How does a small protein hold on to a surface where acidic groups sit right beside aromatic rings and other greasy side chains? The nonpolar parts favor being covered, while the charges need either water or a polar partner. That was the problem posed by this site on a DUF7674 domain-containing protein from Alphaproteobacteria.

The target sequence: MLARDDMFTPLLEADPTFLPRWREFLSEWSDEPDDLPLYVALGELAHHIIEMQRAGNTAALQKVFDVVERWHIEGDRYVSEAATIGLLEGIQNILVSGKSSEGVLGSDFEPYFGPETRRWWDKLYRFWDGDTSALQFDT

The starting design, a minibinder of 67 residues: MSHKERLYSLIEEEFEKLREAGKSPSEIIKYLVGVAEDYLIENNLPEASAFLESSKSKIKSLIKKNS

A model of the two together, with the target as the first chain:
């Protein structure tokens, strides 16, 4: 079971280019090392993923989304929920709202999804459409 | 707009009111966690624990950014 404290270890191994943002996050929160606000780091990762898509970094994107699939399958409740509500929803929100996402579509990421990532990605869109039962993790 | 984005907007709006009123960081944290809890209850959101954890992270970020 992949726990909260180990959540980002496989991500940084898969994509070392995220390391500068991760180091900045750790530095910013160095006074609270036992209670890191990981949802802040997931927001940074969502932006980083969109930047990788713009840059055409296909190989790195595949490795990152393999980790996201592992978060959904092997993660404890915190990690699996954060993968969906923190990361996937974060990406979707940036794509809907932001000039920082210009030229990037949600469908651009679908080739990288494993089965659980695709299932939760689609559930989030159904939730936006008013199906609030779509986000139940304990089904 | 997602419930997470609506909740973040509400938190930001209430944060500014509390800061303008001169509330301490501890008063702000306590109040805004309550605002998040009330929003989750009023909207009967599934996965409330995840949205609350996200909100706590957002609140901590706002306080740090403005310290």
């Amino acid at each position: 079971m992949l726990a909260r404290d180990d959540m980002f270890t496989p991500l940084l191994e898969a994509d070392p280019t995220f390391l500068p943002r991760w180091r900045e996050f750790l530095s910013e929160w160095s006074d609270e090392p036992d209670d890191l606000p990981l949802y802040v780091a997931l927001g940074e990762l969502a932006h980083h993923i969109i930047e990788m898509q713009r840059a055409g970094n296909t190989a790195a994107l595949q490795k990152v989304f393999d980790v996201v699939e592992r978060w959904h399958i092997e993660g404890d409740r915190y990690v699996s929920e954060a993968a969906t509500i923190g990361l996937l929803e974060g990406i979707q929100n940036i794509l809907v709202s932001g000039k920082s996402s210009e030229g990037v579509l949600g469908s651009d990421f679908e080739p990288y999804f494993g089965p659980e990532t695709r299932r939760w990605w689609d559930k989030l869109y159904r939730f936006w459409d008013g199906d609030t039962s779509a986000l139940q993790f304990d089904t | 707009m997602s419930h997470k984005e609506r909740l973040y907007s509400l938190i930001e709006e209430e944060f500014e009111k509390l800061r303008e009123a001169g509330k301490s960081p501890s008063e702000i944290i306590k109040y805004l966690v309550g605002v998040a809890e009330d929003y989750l209850i009023e909207n009967n959101l599934p996965e409330a624990s995840a949205f609350l954890e996200s909100s706590k992270s957002k609140i901590k970020s706002l306080i740090k950014k403005n310290s």

Every structure here was computed, and every statement about binding came from a prediction of the interface, with nothing measured. All swaps were made in the binder, each time on the best design so far, the incumbent.

## Design 1: H3W/K64F

The binder's H3, in its first helix, lay against target F127. K64, in its third helix, touched target E28 and W29, hydrogen-bonded to the E28 backbone and formed a salt bridge with D31. With H3W/K64F, predicted affinity decreased sharply. No reliable bound structure emerged. Phenylalanine cannot make lysine's polar bonds, but the bulky tryptophan may have contributed too.

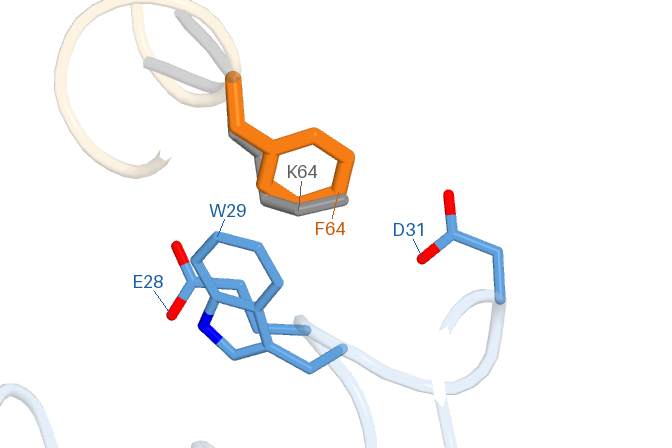
K64F, laid onto the earlier design's pose near target E28, W29 and D31, with the old side chain gray, the new one orange and target residues blue. Here and below, any dashes link polar atoms that lie close in one sampled model; the discussion ignores those that don't recur across predictions.

## Design 2: A50G/K60E

Both swaps fell in the third helix, where A50 rested on target E81 and I85. K60 touched target W29, paired with E32 and D35, and hydrogen-bonded to the D35 backbone. This was a far poorer predicted binder, and its placement was uncertain. Glycine could have loosened the helix, or glutamate could have repelled the acids.

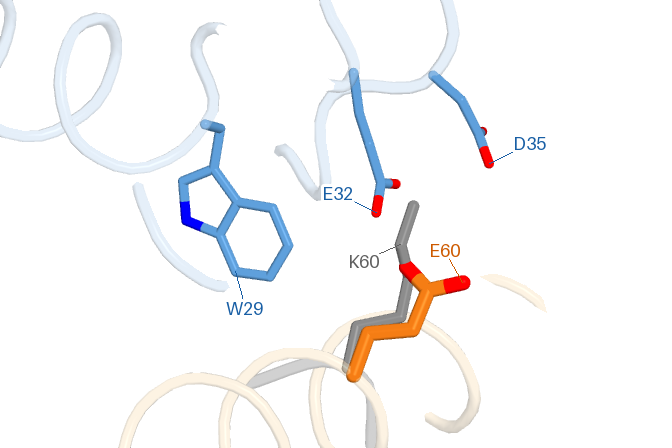
K60E, laid onto the earlier design's pose beside target W29, E32 and D35.

## Design 3: S54I

S54I enlarged a third-helix serine that sat against target Y39. Predicted affinity decreased, and the model could not settle on a complex. Isoleucine often suits an aromatic neighbor, but there may have been room here for only a small side chain.

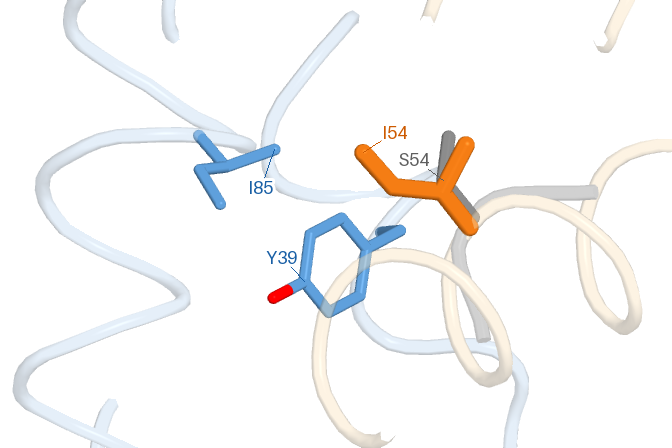
S54I with target Y39 and I85.

## Design 4: K4R/S57M

In the first helix, K4 hydrogen-bonded to the backbone of target I85 and lay along E89. In the third, S57 touched target P37 and Y39. The pair K4R/S57M brought a large decrease in predicted affinity, with no trustworthy pose. Arginine preserved the charge, so the long methionine was the more natural suspect, though this design could not separate them.

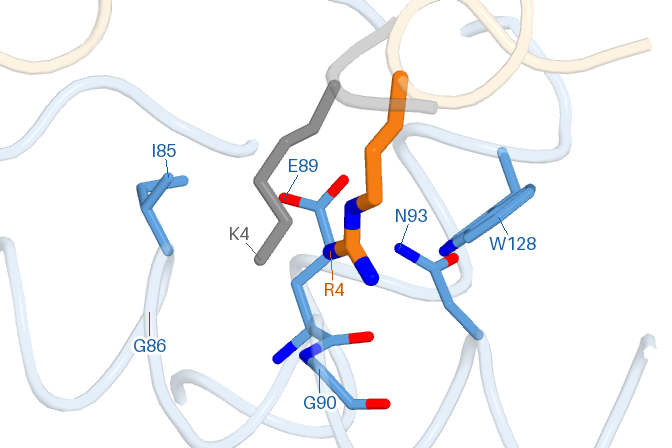
K4R, laid onto the earlier design's pose among target I85, G86, E89 and N93.

## Design 5: S57I/K60N

Here S57, next to target P37 and Y39, became isoleucine, while K60, the partner of target E32 and D35, became asparagine. The result was a much poorer predicted binder that could not be docked with confidence. Crowding at position 57 was plausible, possibly compounded by the loss of charge at 60.

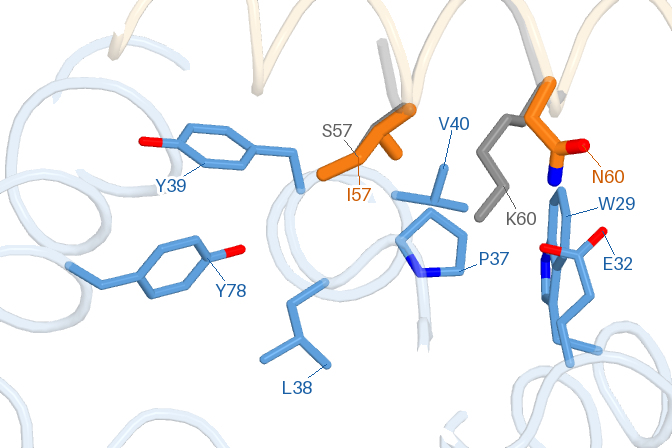
S57I/K60N, laid onto the earlier design's pose near target W29, E32, P37 and Y39.

## Design 6: K4M

K4M exchanged the lysine that reached target I85 and E89 for an uncharged chain of similar length. Predicted affinity decreased. The binding mode was unresolved, but methionine cannot donate a side-chain hydrogen bond, which suggested that the polar tip mattered.

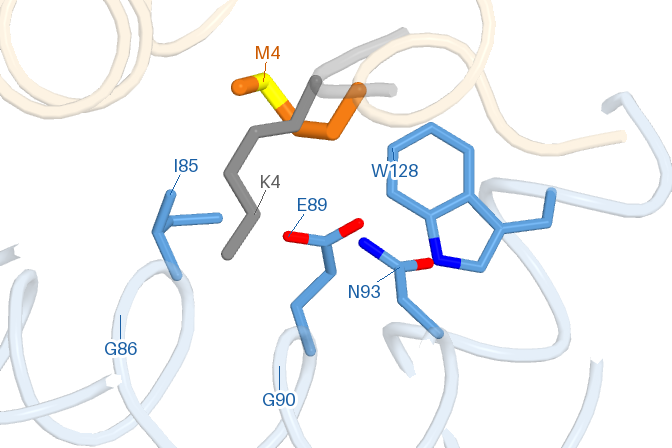
K4M near target I85, G86 and E89.

## Design 7: F51G

The ring of F51, on the third helix, pressed against target I85, and F51G removed it altogether. A steep decrease in predicted affinity followed, leaving no dependable model of the complex. Glycine probably cost both nonpolar contact and helix stability.

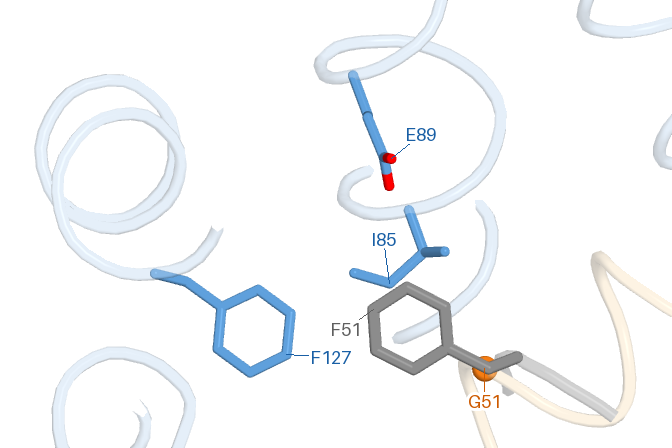
F51G with target I85, E89 and F127.

## Design 8: S57V

S57V changed only the serine facing target P37 and Y39. Even this modest enlargement made a far poorer predicted binder, with no well-defined pose. Methionine, isoleucine and valine had now all appeared here in weaker designs, so the helix probably approached the target too closely for a larger, greasy side chain.

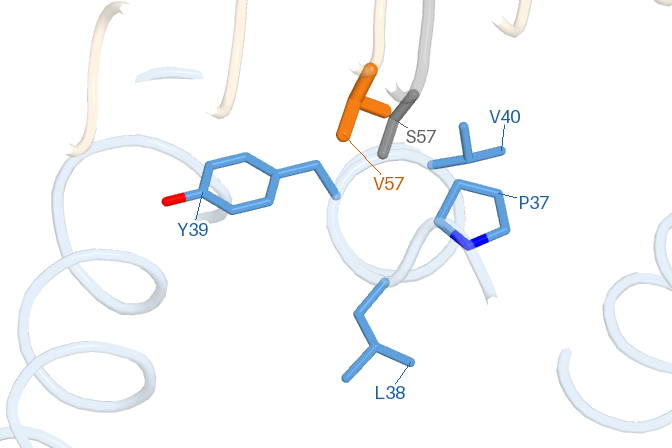
S57V beside target P37, L38, Y39 and V40.

## Design 9: E47I/S61P

E47, in the loop before the third helix, touched target L135, Q136 and F137 and hydrogen-bonded to the F137 backbone, but also lay near the like charge of E81. S61 only grazed target W29 and V40. Predicted affinity decreased greatly with E47I/S61P, and no convincing complex formed. Proline may have disrupted the helix, masking whatever isoleucine did.

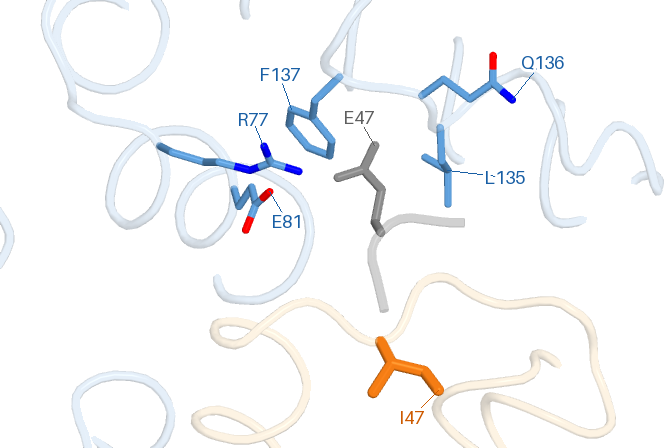
E47I, laid onto the earlier design's pose near target E81, L135, Q136 and F137.

## Design 10: K4A/S61V

This design shortened K4, the contact with target I85 and E89, and put valine at S61, on the fringe of target W29 and V40. It was a poorer predicted binder, and its position on the target remained in doubt. Losing the hydrogen-bond donor at position 4 would fit with K4M, although valine's share was unknown.

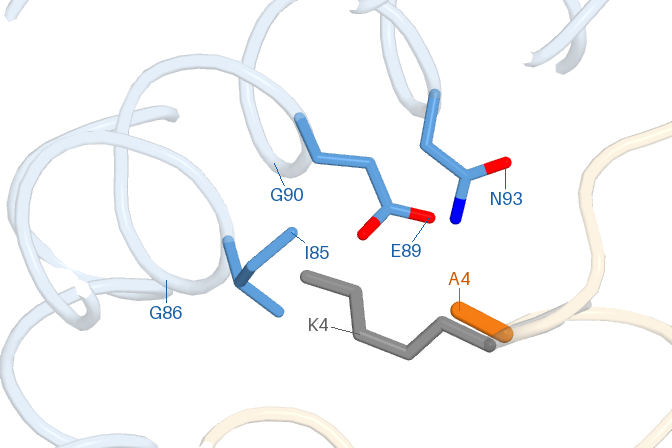
K4A near target I85, G86 and E89.

## Design 11: E47M/K60L

Two charged residues became nonpolar: E47, close to target E81, and K60, bridged to target E32 and D35. Predicted affinity was essentially unchanged. M47 nestled against target E81, I85, W120 and F137, while L60 kept only the contact with W29. Elsewhere the binder gained packing on target W128 and L135, but lost some contact with N93 and P37. Gains and losses may have cancelled, and the salt bridges at 60 were evidently dispensable in this combination.

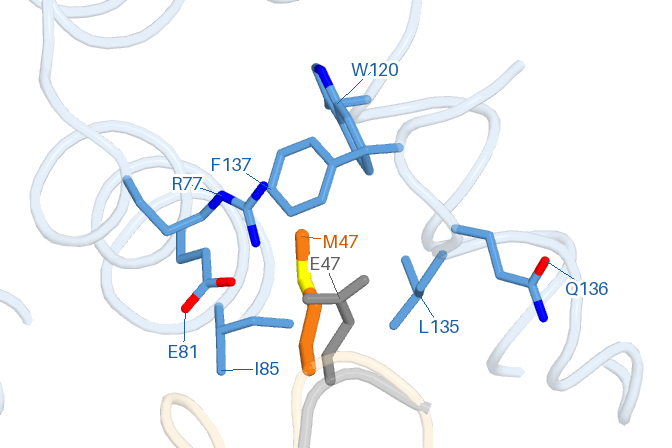
E47M among target E81, I85, W120 and F137.

## Design 12: K60R

K60R kept a positive charge at the position touching target W29, E32 and D35. The design was neither a better nor a poorer predicted binder. Arginine retained both salt bridges and the backbone hydrogen bond, adding packing on target D35 and P37, and binder E47 no longer sat so near target E81. The two bases seemed to do much the same job, and the starting design remained the incumbent.

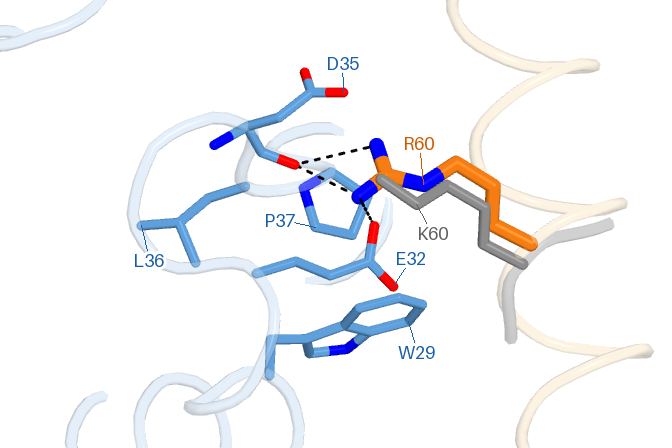
R60, from K60R, with target W29, E32, D35 and P37.

## Design 13: S54E

S54E placed an acid where serine met target Y39. Predicted affinity decreased, and the pose was unreliable. Since isoleucine had also fared badly, size was the simplest shared explanation, though target E89 might have added repulsion.

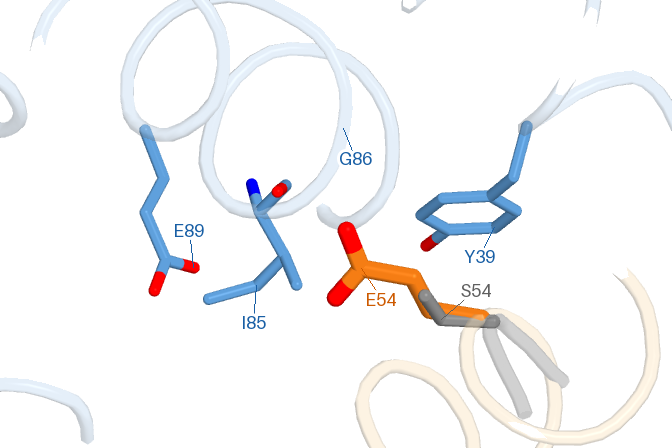
S54E near target Y39, I85 and E89.

## Design 14: E47F

E47F put an aromatic ring in place of the loop glutamate that touched target L135, Q136 and F137 and lay close to E81. This was a better predicted binder and became the incumbent. F47 packed against target T84, I85 and W120. Its neighbor P46 gained contact with target L135, while binder E5 lost packing on N93. Removing the repulsion and covering a nonpolar patch apparently outweighed the lost hydrogen bond to F137.

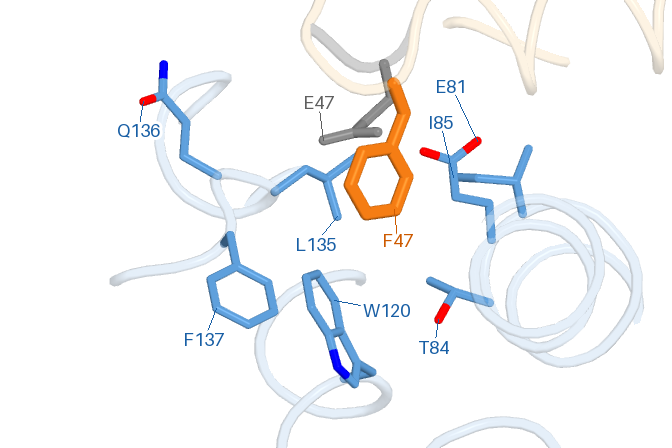
E47F among target E81, T84, I85 and W120.

## Design 15: K4R

With F47 in place, K4R was tried alone on the lysine contacting target E89 and the I85 backbone. Predicted affinity held steady, so the incumbent stayed. Arginine lay along E89 without the backbone hydrogen bond. That particular bond was therefore probably less important than having a long, basic side chain by the acid.

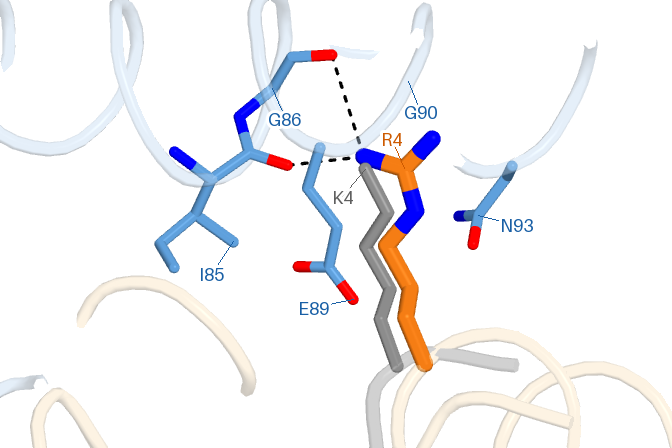
K4R near target I85, G86 and E89.

## Design 16: S61F

S61F brought a large ring to the serine that scarcely reached target W29 and V40. Predicted affinity increased, and the swap was kept alongside E47F. F61 rested on target V40, and binder K65 gained a salt bridge with target E28. Unlike the serines at 54 and 57, this one seemed to have space to fill. The earlier proline and valine had come with other swaps, and both suit helices less well.

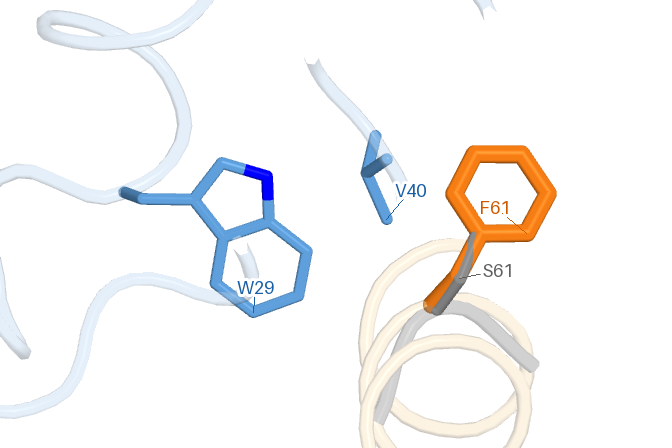
S61F with target W29 and V40.

## Design 17: S54I

S54I returned, now on the incumbent carrying F47 and F61, where the serine still touched target Y39. The decrease in predicted affinity was large, and again no credible pose was found. Added contacts elsewhere had apparently made no more room here.

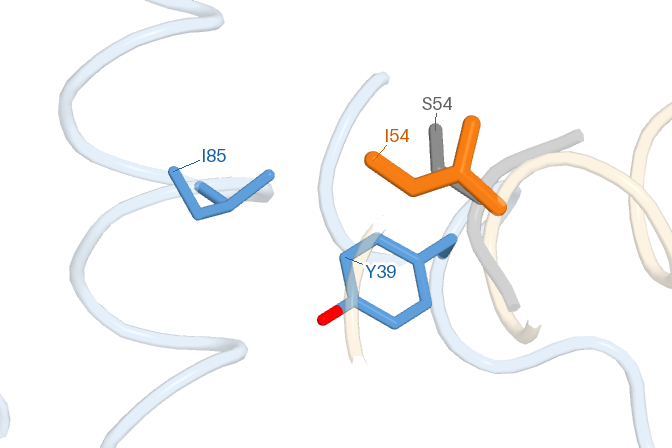
S54I beside target Y39 and I85.

## Design 18: K4R/F51Y

K4 still met target E89 and the I85 backbone, while F51 now touched both I85 and F127 of the target. Together, K4R/F51Y gave a better predicted binder, and both were carried forward. The binder's R4 hydrogen-bonded to the backbones of target I85 and G86. Y51 kept its ring on I85 while touching and hydrogen-bonding to E89. K4R alone had been neutral on an earlier incumbent, which hinted at the tyrosine hydroxyl, but the two may have cooperated.

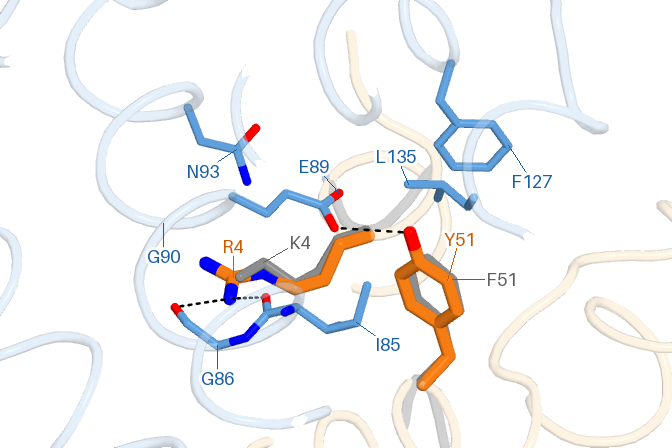
K4R/F51Y among target I85, G86, E89 and F127.

## Design 19: E5M/S49D

E5, in the first helix, touched and hydrogen-bonded to target N93, and S49, in the third, hydrogen-bonded to target E81. With E5M/S49D, predicted affinity increased, making this the new incumbent. M5 lay across target N93 and W128, D49 formed a salt bridge with target R77, and the backbone of binder R4 gained a hydrogen bond to E89. Either the nonpolar contact or the charge pair could explain the gain, since neither was tested alone.

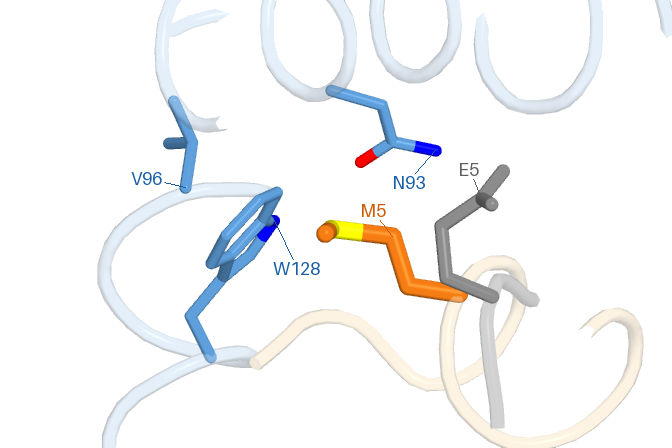
E5M with target N93, V96 and W128.

## What the predictions favored

That design was the best overall, carrying K4R/E5M/E47F/S49D/F51Y/S61F. It was a far better predicted binder than the start, with a confidently modelled interface.

The final sequence: MSHRMRLYSLIEEEFEKLREAGKSPSEIIKYLVGVAEDYLIENNLPFADAYLESSKSKIKFLIKKNS

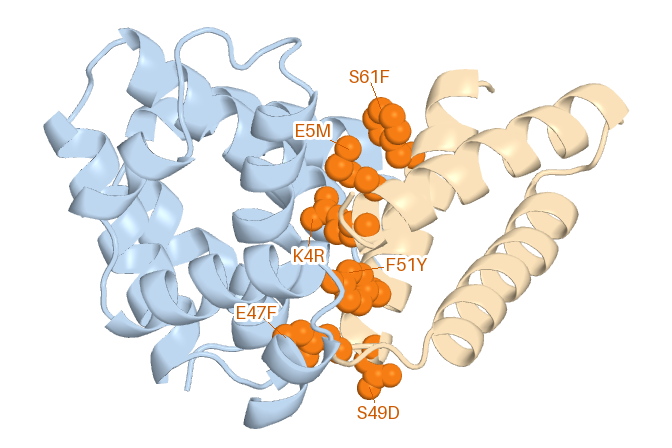
The final complex, with the target pale blue, the binder pale orange and the side chains that differ from the start shown as orange spheres.

The predictions favored aromatic rings at three binder positions: 47 against target I85 and W120, 51 against I85 and F127, and 61 against V40. The phenylalanines at 47 and 61 had the clearest support, because each increased predicted affinity on its own. Tyrosine at 51, whose hydroxyl reached target E89, and methionine at 5, over target W128, were supported only as members of pairs.

Around those contacts, the favored designs matched the target's charges. They kept a long, basic residue at binder position 4 beside target E89, and the best placed D49 opposite target R77. Binder K60, K64 and K65 faced the acidic stretch from target E28 to D35, although 60 accepted arginine, and leucine when paired with E47M. Binder E53, never varied, paired with the target's R4.

The predictions argued against stripping the ring from 51, removing the basic side chain at 4, or keeping an acid at 47 next to target E81. They also argued against enlarging binder S54 and S57, where small side chains appeared to let the third helix lie close against target P37 and Y39.